# Substitutions in a nanobody against a rose mTERF protein

The target is a putative mTERF-family transcription regulator from Rosa, possibly a single domain of it.

Target sequence: MKTLEIPEHKVPYFISNYYMFNPKVLSNVPHNTLILRAQQVPEASFPLWVCSHLLALSFDSEKVKTNVEKVISMGFDPSSTTFMKALYVVSVTNAAKWKHKMEFYEKWGWTEDDVLLAFRKNPMFMSFSVKNISAKMDFLLNKMGCQPSDLAARPDILTYSLEKQIIPRCSVIRFLQLKGLIVKEDLYIISIVHKNEKWFLERFVIKYEEQAPELQSILQGKMGLGEFGLGFDESG

Starting nanobody, numbered sequentially along the chain: QVQLVESGGGLVQVGGSLRLSCVVSGSSENVEKQGWYRQAPGKRREMVADIYSTGGTYYAGSVKGRFTISRDNAKKTSYLQMNNVKPEDTGVYYCRLVGDLVYWGQGTQVTVSS

All structures and binding changes here are computed predictions, not measurements.

## The CDR loops

Y58->H in CDR2 with G99->F in CDR3 leaves predicted binding about equal to that of the starting design: true or false?

True, about equal. Binder Y58 hydrogen-bonds to target D114 and rests against S149, whereas H58 hydrogen-bonds to target Q147. F99, like the glycine, only grazes target S191. Elsewhere, binder E32 and L101 gain contacts with target Y188 and W199, respectively, while binder D100 loses its salt bridge to K195. These changes may offset one another, and the starting design remains the running best.

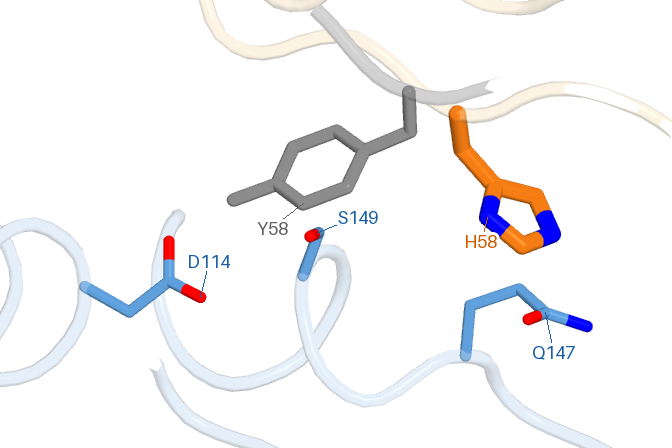
Y58->H near target D114, Q147 and S149, with the old side chain gray, the new one orange and target residues blue. Here and below, any dashes link polar atoms that lie close in one sampled model; the text follows the consensus of the predictions, so the two can differ.

What is the expected binding outcome of V102->R in CDR3, relative to the running best?

Likely much impaired. Binder V102 lies against target D186, and although arginine could in principle pair with that aspartate, the variant cannot be placed reliably on the target. The site may suit a compact side chain better than a long, charged one. V102 stays.

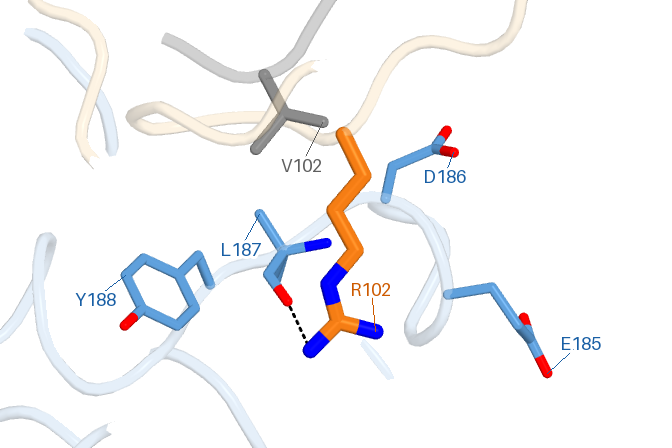
V102->R beside target E185, D186, L187 and Y188.

Up, down or flat: where does predicted binding go with K33->E in CDR1 and R96->F in CDR3?

Far down. Binder K33 forms a salt bridge with target D150 and leans on Y188, while binder R96 only skims target E185, L187 and Y188. The variant's binding arrangement is uncertain. Glutamate could be repelled by target D150, but this step cannot separate the two substitutions, and neither is kept.

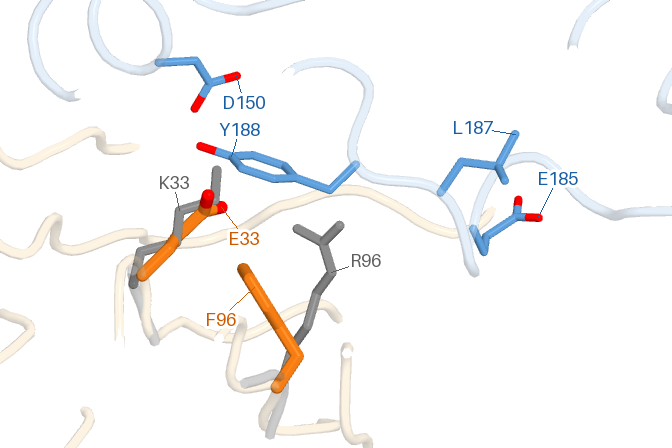
K33->E and R96->F, overlaid on the earlier pose, with target D150, E185, L187 and Y188.

Does Y52->L in CDR2 weaken or strengthen the modelled association?

It weakens it greatly. Binder Y52 packs against target S149, D150 and A153 and hydrogen-bonds to the first two, including the D150 backbone. Leucine has neither the ring nor the hydroxyl, which probably explains why no dependable complex emerges. Y52 stays.

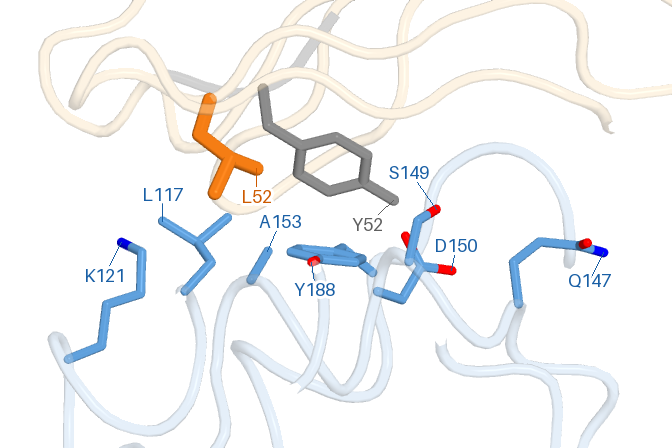
Y52->L with nearby target residues, including S149, D150 and A153.

Do T54->A in CDR2 and D100->S in CDR3 give the target a stronger predicted partner than the running best?

Yes, a stronger partner. Binder T54 touches target L117, whereas the smaller A54 sits against K121 and A153. At binder position 100, the salt bridge to target K195 gives way to a backbone-to-backbone hydrogen bond with Y188 and contact with W199. Binder E32 also gains contact with target Y188. Smaller side chains may let the loops settle more closely, though neither substitution can be credited alone. The pair joins the running best.

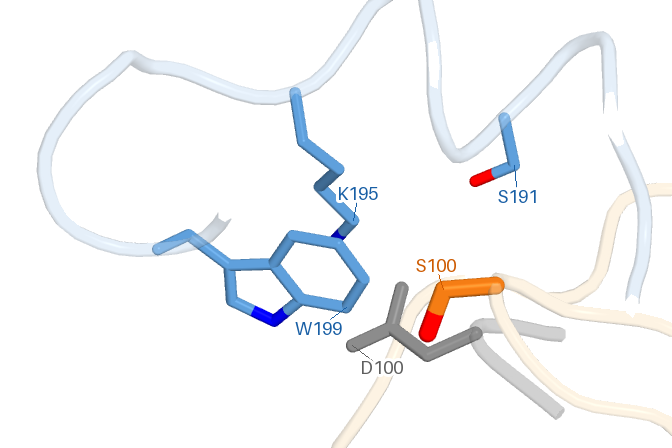
D100->S, with the old binder overlaid on the new pose, near target S191, K195 and W199.

## Around target Y188 and W199

Would K33->Y in CDR1 be expected to bind more weakly than the running best, or more strongly?

Much more weakly, most likely, and no trustworthy placement is found. Tyrosine might pack against target Y188 as the lysine does, but it cannot replace the salt bridge to D150. Both variants lacking binder K33 fare badly, suggesting that its positive charge matters. The lysine stays.

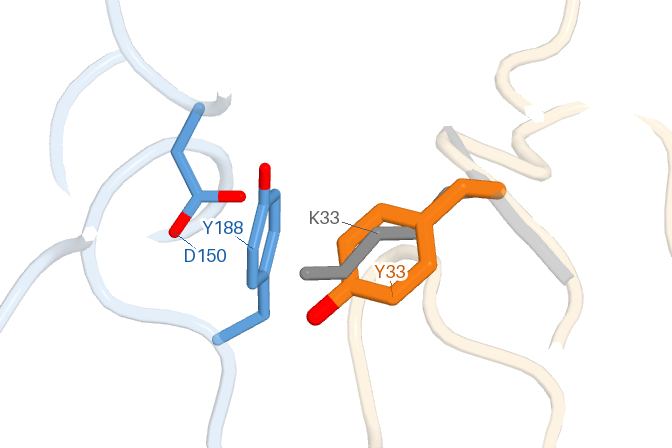
K33->Y, overlaid on the earlier pose, with target D150 and Y188.

The CDR3 variant S100->Y and the running best are predicted to bind about equally: true or false?

False; the variant is predicted to bind far better. Binder Y100 retains the serine's backbone hydrogen bond to target Y188 and its contact with W199, and also reaches I192 and F204. The large ring appears to cover a hydrophobic patch that serine leaves mostly unused. This variant becomes the running best.

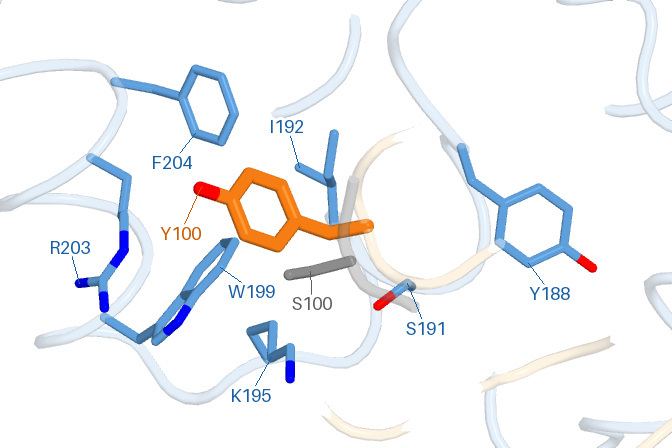
S100->Y among target residues including Y188, I192, W199 and F204.

How is Y100->F, at the same CDR3 position, expected to bind relative to the running best?

Likely worse. Binder F100 keeps the backbone bond to target Y188 and the contact with W199, but trades I192 and F204 for R203. The tyrosine hydroxyl has no identified hydrogen-bond partner, so it may act by influencing how the ring sits. Aromatic character alone seems insufficient, and Y100 stays.

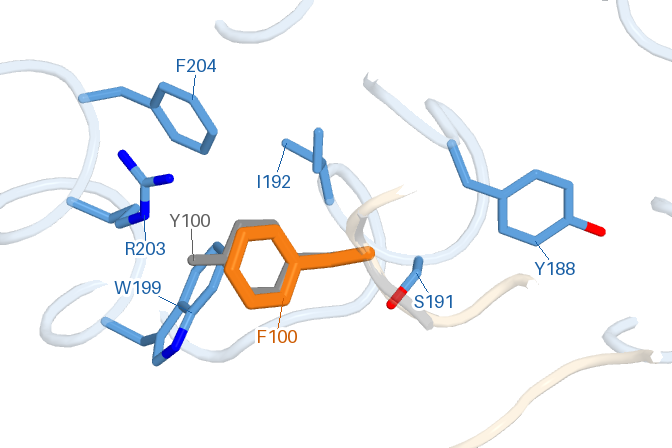
Y100->F among target residues including I192, W199, R203 and F204.

## Target S149 to R154 and the CDR3 site

Do E32->L in CDR1 and L101->P in CDR3 send predicted binding up, send it down or leave it flat?

Sharply down. Binder E32 makes a salt bridge with target R154, hydrogen-bonds to S191 and packs against Y188 and S191. L32 touches target D150, R154 and Y188 but makes neither polar link. Binder position 101 has little contact before or after, yet its neighbour Y100 loses the backbone bond to target Y188, perhaps because proline constrains the loop. Binder A54 also loses target A153. New hydrogen bonds from binder N30 to target R154 and S191 do not compensate. Either substitution could be responsible, and both are dropped.

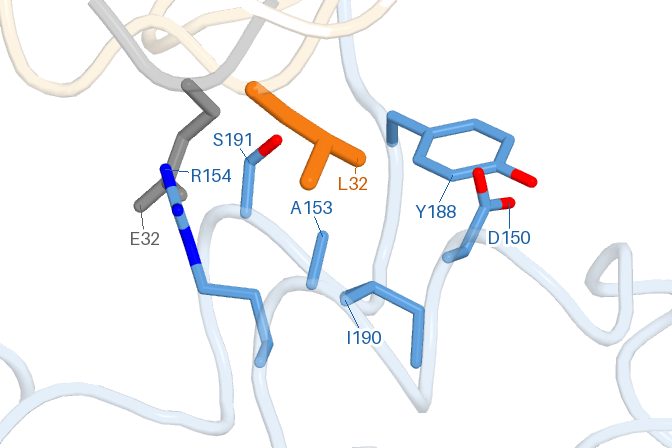
E32->L near target residues including D150, R154, Y188 and S191.

Is Y52->V in CDR2 predicted to strengthen or weaken the association?

To weaken it severely. Valine merely brushes target A153, giving up the tyrosine's packing and hydrogen bonds at S149 and D150. Binder A54 and Y58 also lose their packing against target A153 and D114, respectively, suggesting that Y52 helps seat the whole loop. It is retained.

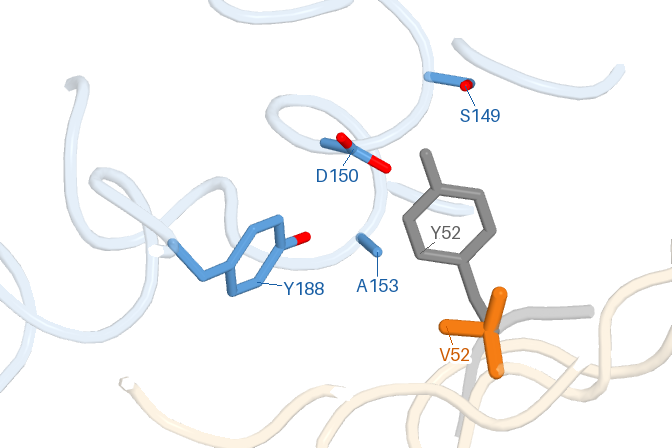
Y52->V beside target S149, D150, A153 and Y188.

Would E32->D in CDR1 with Y58->N in CDR2 make a stronger predicted partner than the running best?

No, a weaker one. Binder D32 preserves the salt bridge to target R154 and contact with Y188 but loses S191, plausibly because it is one carbon shorter. Binder N58 touches and hydrogen-bonds to target S149 but lacks the tyrosine's links to D114. Lost reach at either position could explain the decline, and neither substitution is kept.

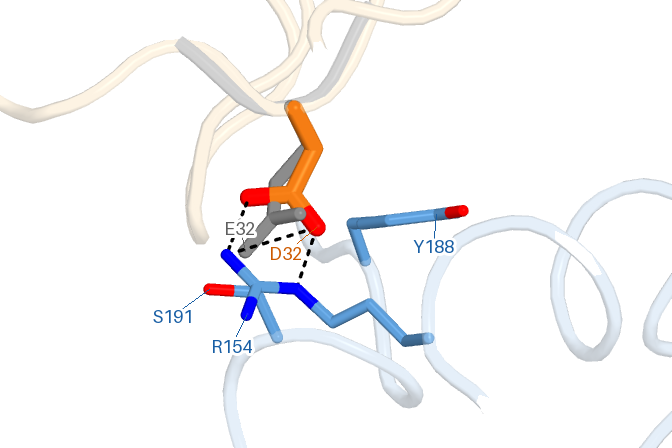
E32->D beside target R154, Y188 and S191.

## The CDR2 and CDR3 surfaces

With Y58->W in CDR2 and Y100->R in CDR3, would modelled binding be weaker or stronger than in the running best?

Far weaker, most likely. The variant has no reliable pose, so its contacts are unknown. Tryptophan lacks the hydroxyl that binder Y58 offers near target D114, and arginine would bring a charge to the hydrophobic patch of target I192, W199 and F204. Either could be costly, and both tyrosines stay.

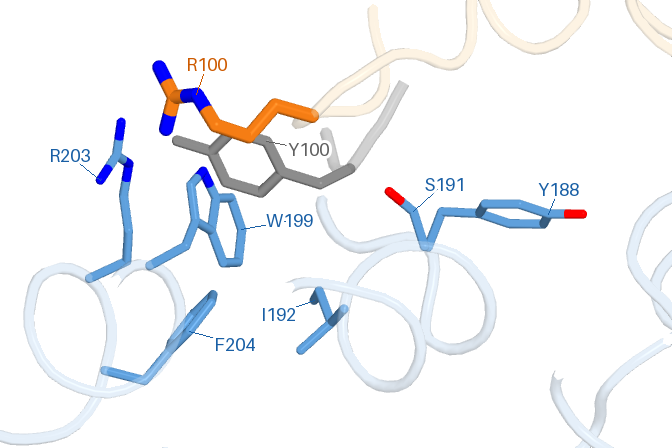
Y100->R, overlaid on the earlier pose, near target residues including I192, W199 and F204.

G99->S in CDR3 leaves predicted binding about equal to that of the running best: true or false?

True. Glycine and serine both make only glancing contact with target Y188 and S191. Together with the earlier phenylalanine, this suggests that a side chain here has little to engage. The running best keeps G99.

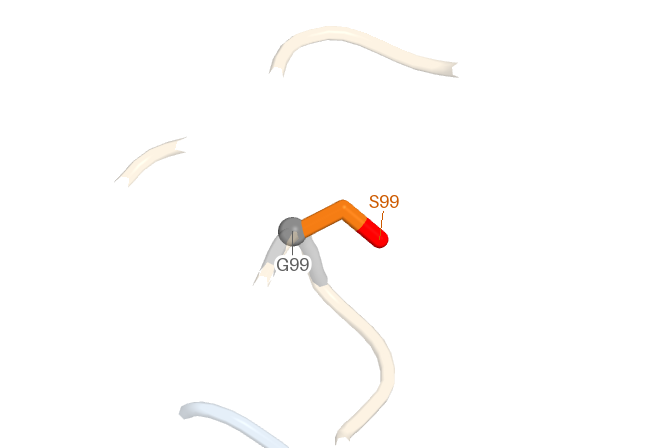
G99->S, with no target residue close enough to be drawn.

What binding outcome is expected from G55->Y in CDR2 with Y100->S in CDR3?

Likely much impaired relative to the running best. Binder Y55 packs against target L117, which the glycine hardly reaches, but S100 gives up target I192 and F204 while holding Y188 and W199. Binder A54 also loses target A153. The earlier step comparing serine and tyrosine alone points to position 100 as the probable main cause, leaving the effect of Y55 unresolved. Neither substitution is carried forward.

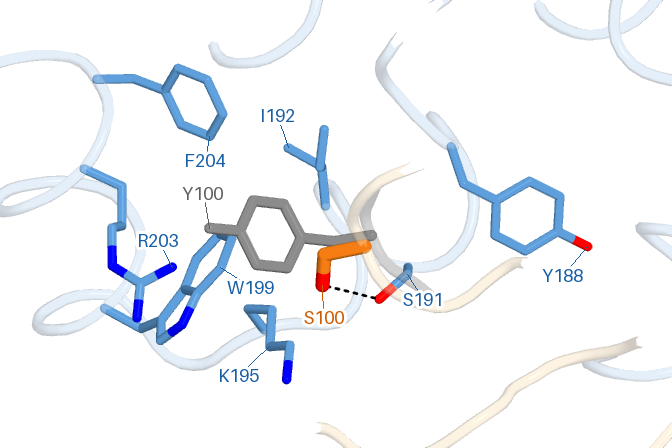
Y100->S among target residues including Y188, I192, W199 and F204.

Up, down or flat: how does Y52->K in CDR2 move predicted binding?

Far down, with no convincing placement on the target. Lysine might seem a natural partner for target D150, but it probably cannot reproduce the tyrosine's combination of flat packing and hydrogen bonds around S149, D150 and A153. Y52 stays.

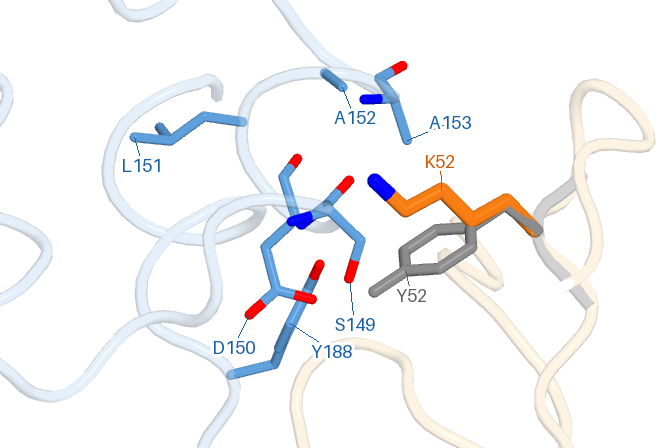
Y52->K, overlaid on the earlier pose, near target residues including S149, D150 and A153.

## The whole interface

The best design overall carries T54->A and D100->Y, the latter reached by way of serine. It is predicted to bind far better than the start, with a confidently modelled interface.

Final sequence: QVQLVESGGGLVQVGGSLRLSCVVSGSSENVEKQGWYRQAPGKRREMVADIYSAGGTYYAGSVKGRFTISRDNAKKTSYLQMNNVKPEDTGVYYCRLVGYLVYWGQGTQVTVSS

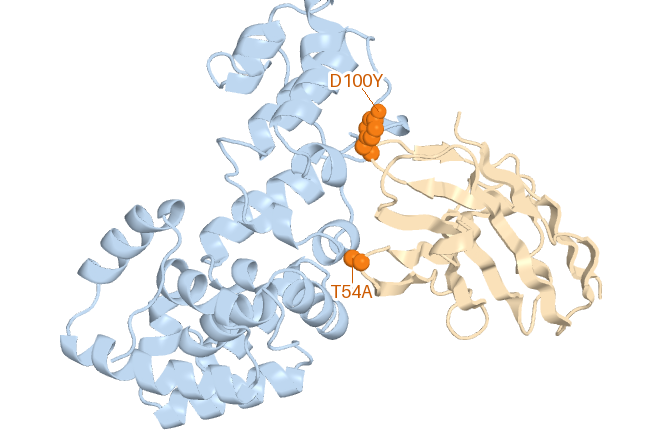
The final complex, with the target pale blue, the binder pale orange and side chains that differ from the start as orange spheres.

The predictions favor tyrosines at two binder positions. Y100 covers target I192, W199 and F204 while its backbone bonds to Y188, and even phenylalanine does less well. Y52 combines packing with hydrogen bonds around target S149 and D150, where leucine, valine and lysine all fall far short.

They also favor complementary charges in CDR1, with binder K33 facing target D150 and, on evidence from paired substitutions only, binder E32 facing target R154. Compact V102 lies along target D186 and L187 and shares a backbone hydrogen bond with D186. Supporting contacts come from binder A54 at target K121 and A153, binder Y58 at target D114, and binder V98 at target Y188.

Binder position 99 appears tolerant. The predictions disfavor removing the charge at 33, placing arginine at 102 or replacing the tyrosine at 52 or 100, and they cast suspicion on proline at 101, though it is never tried alone.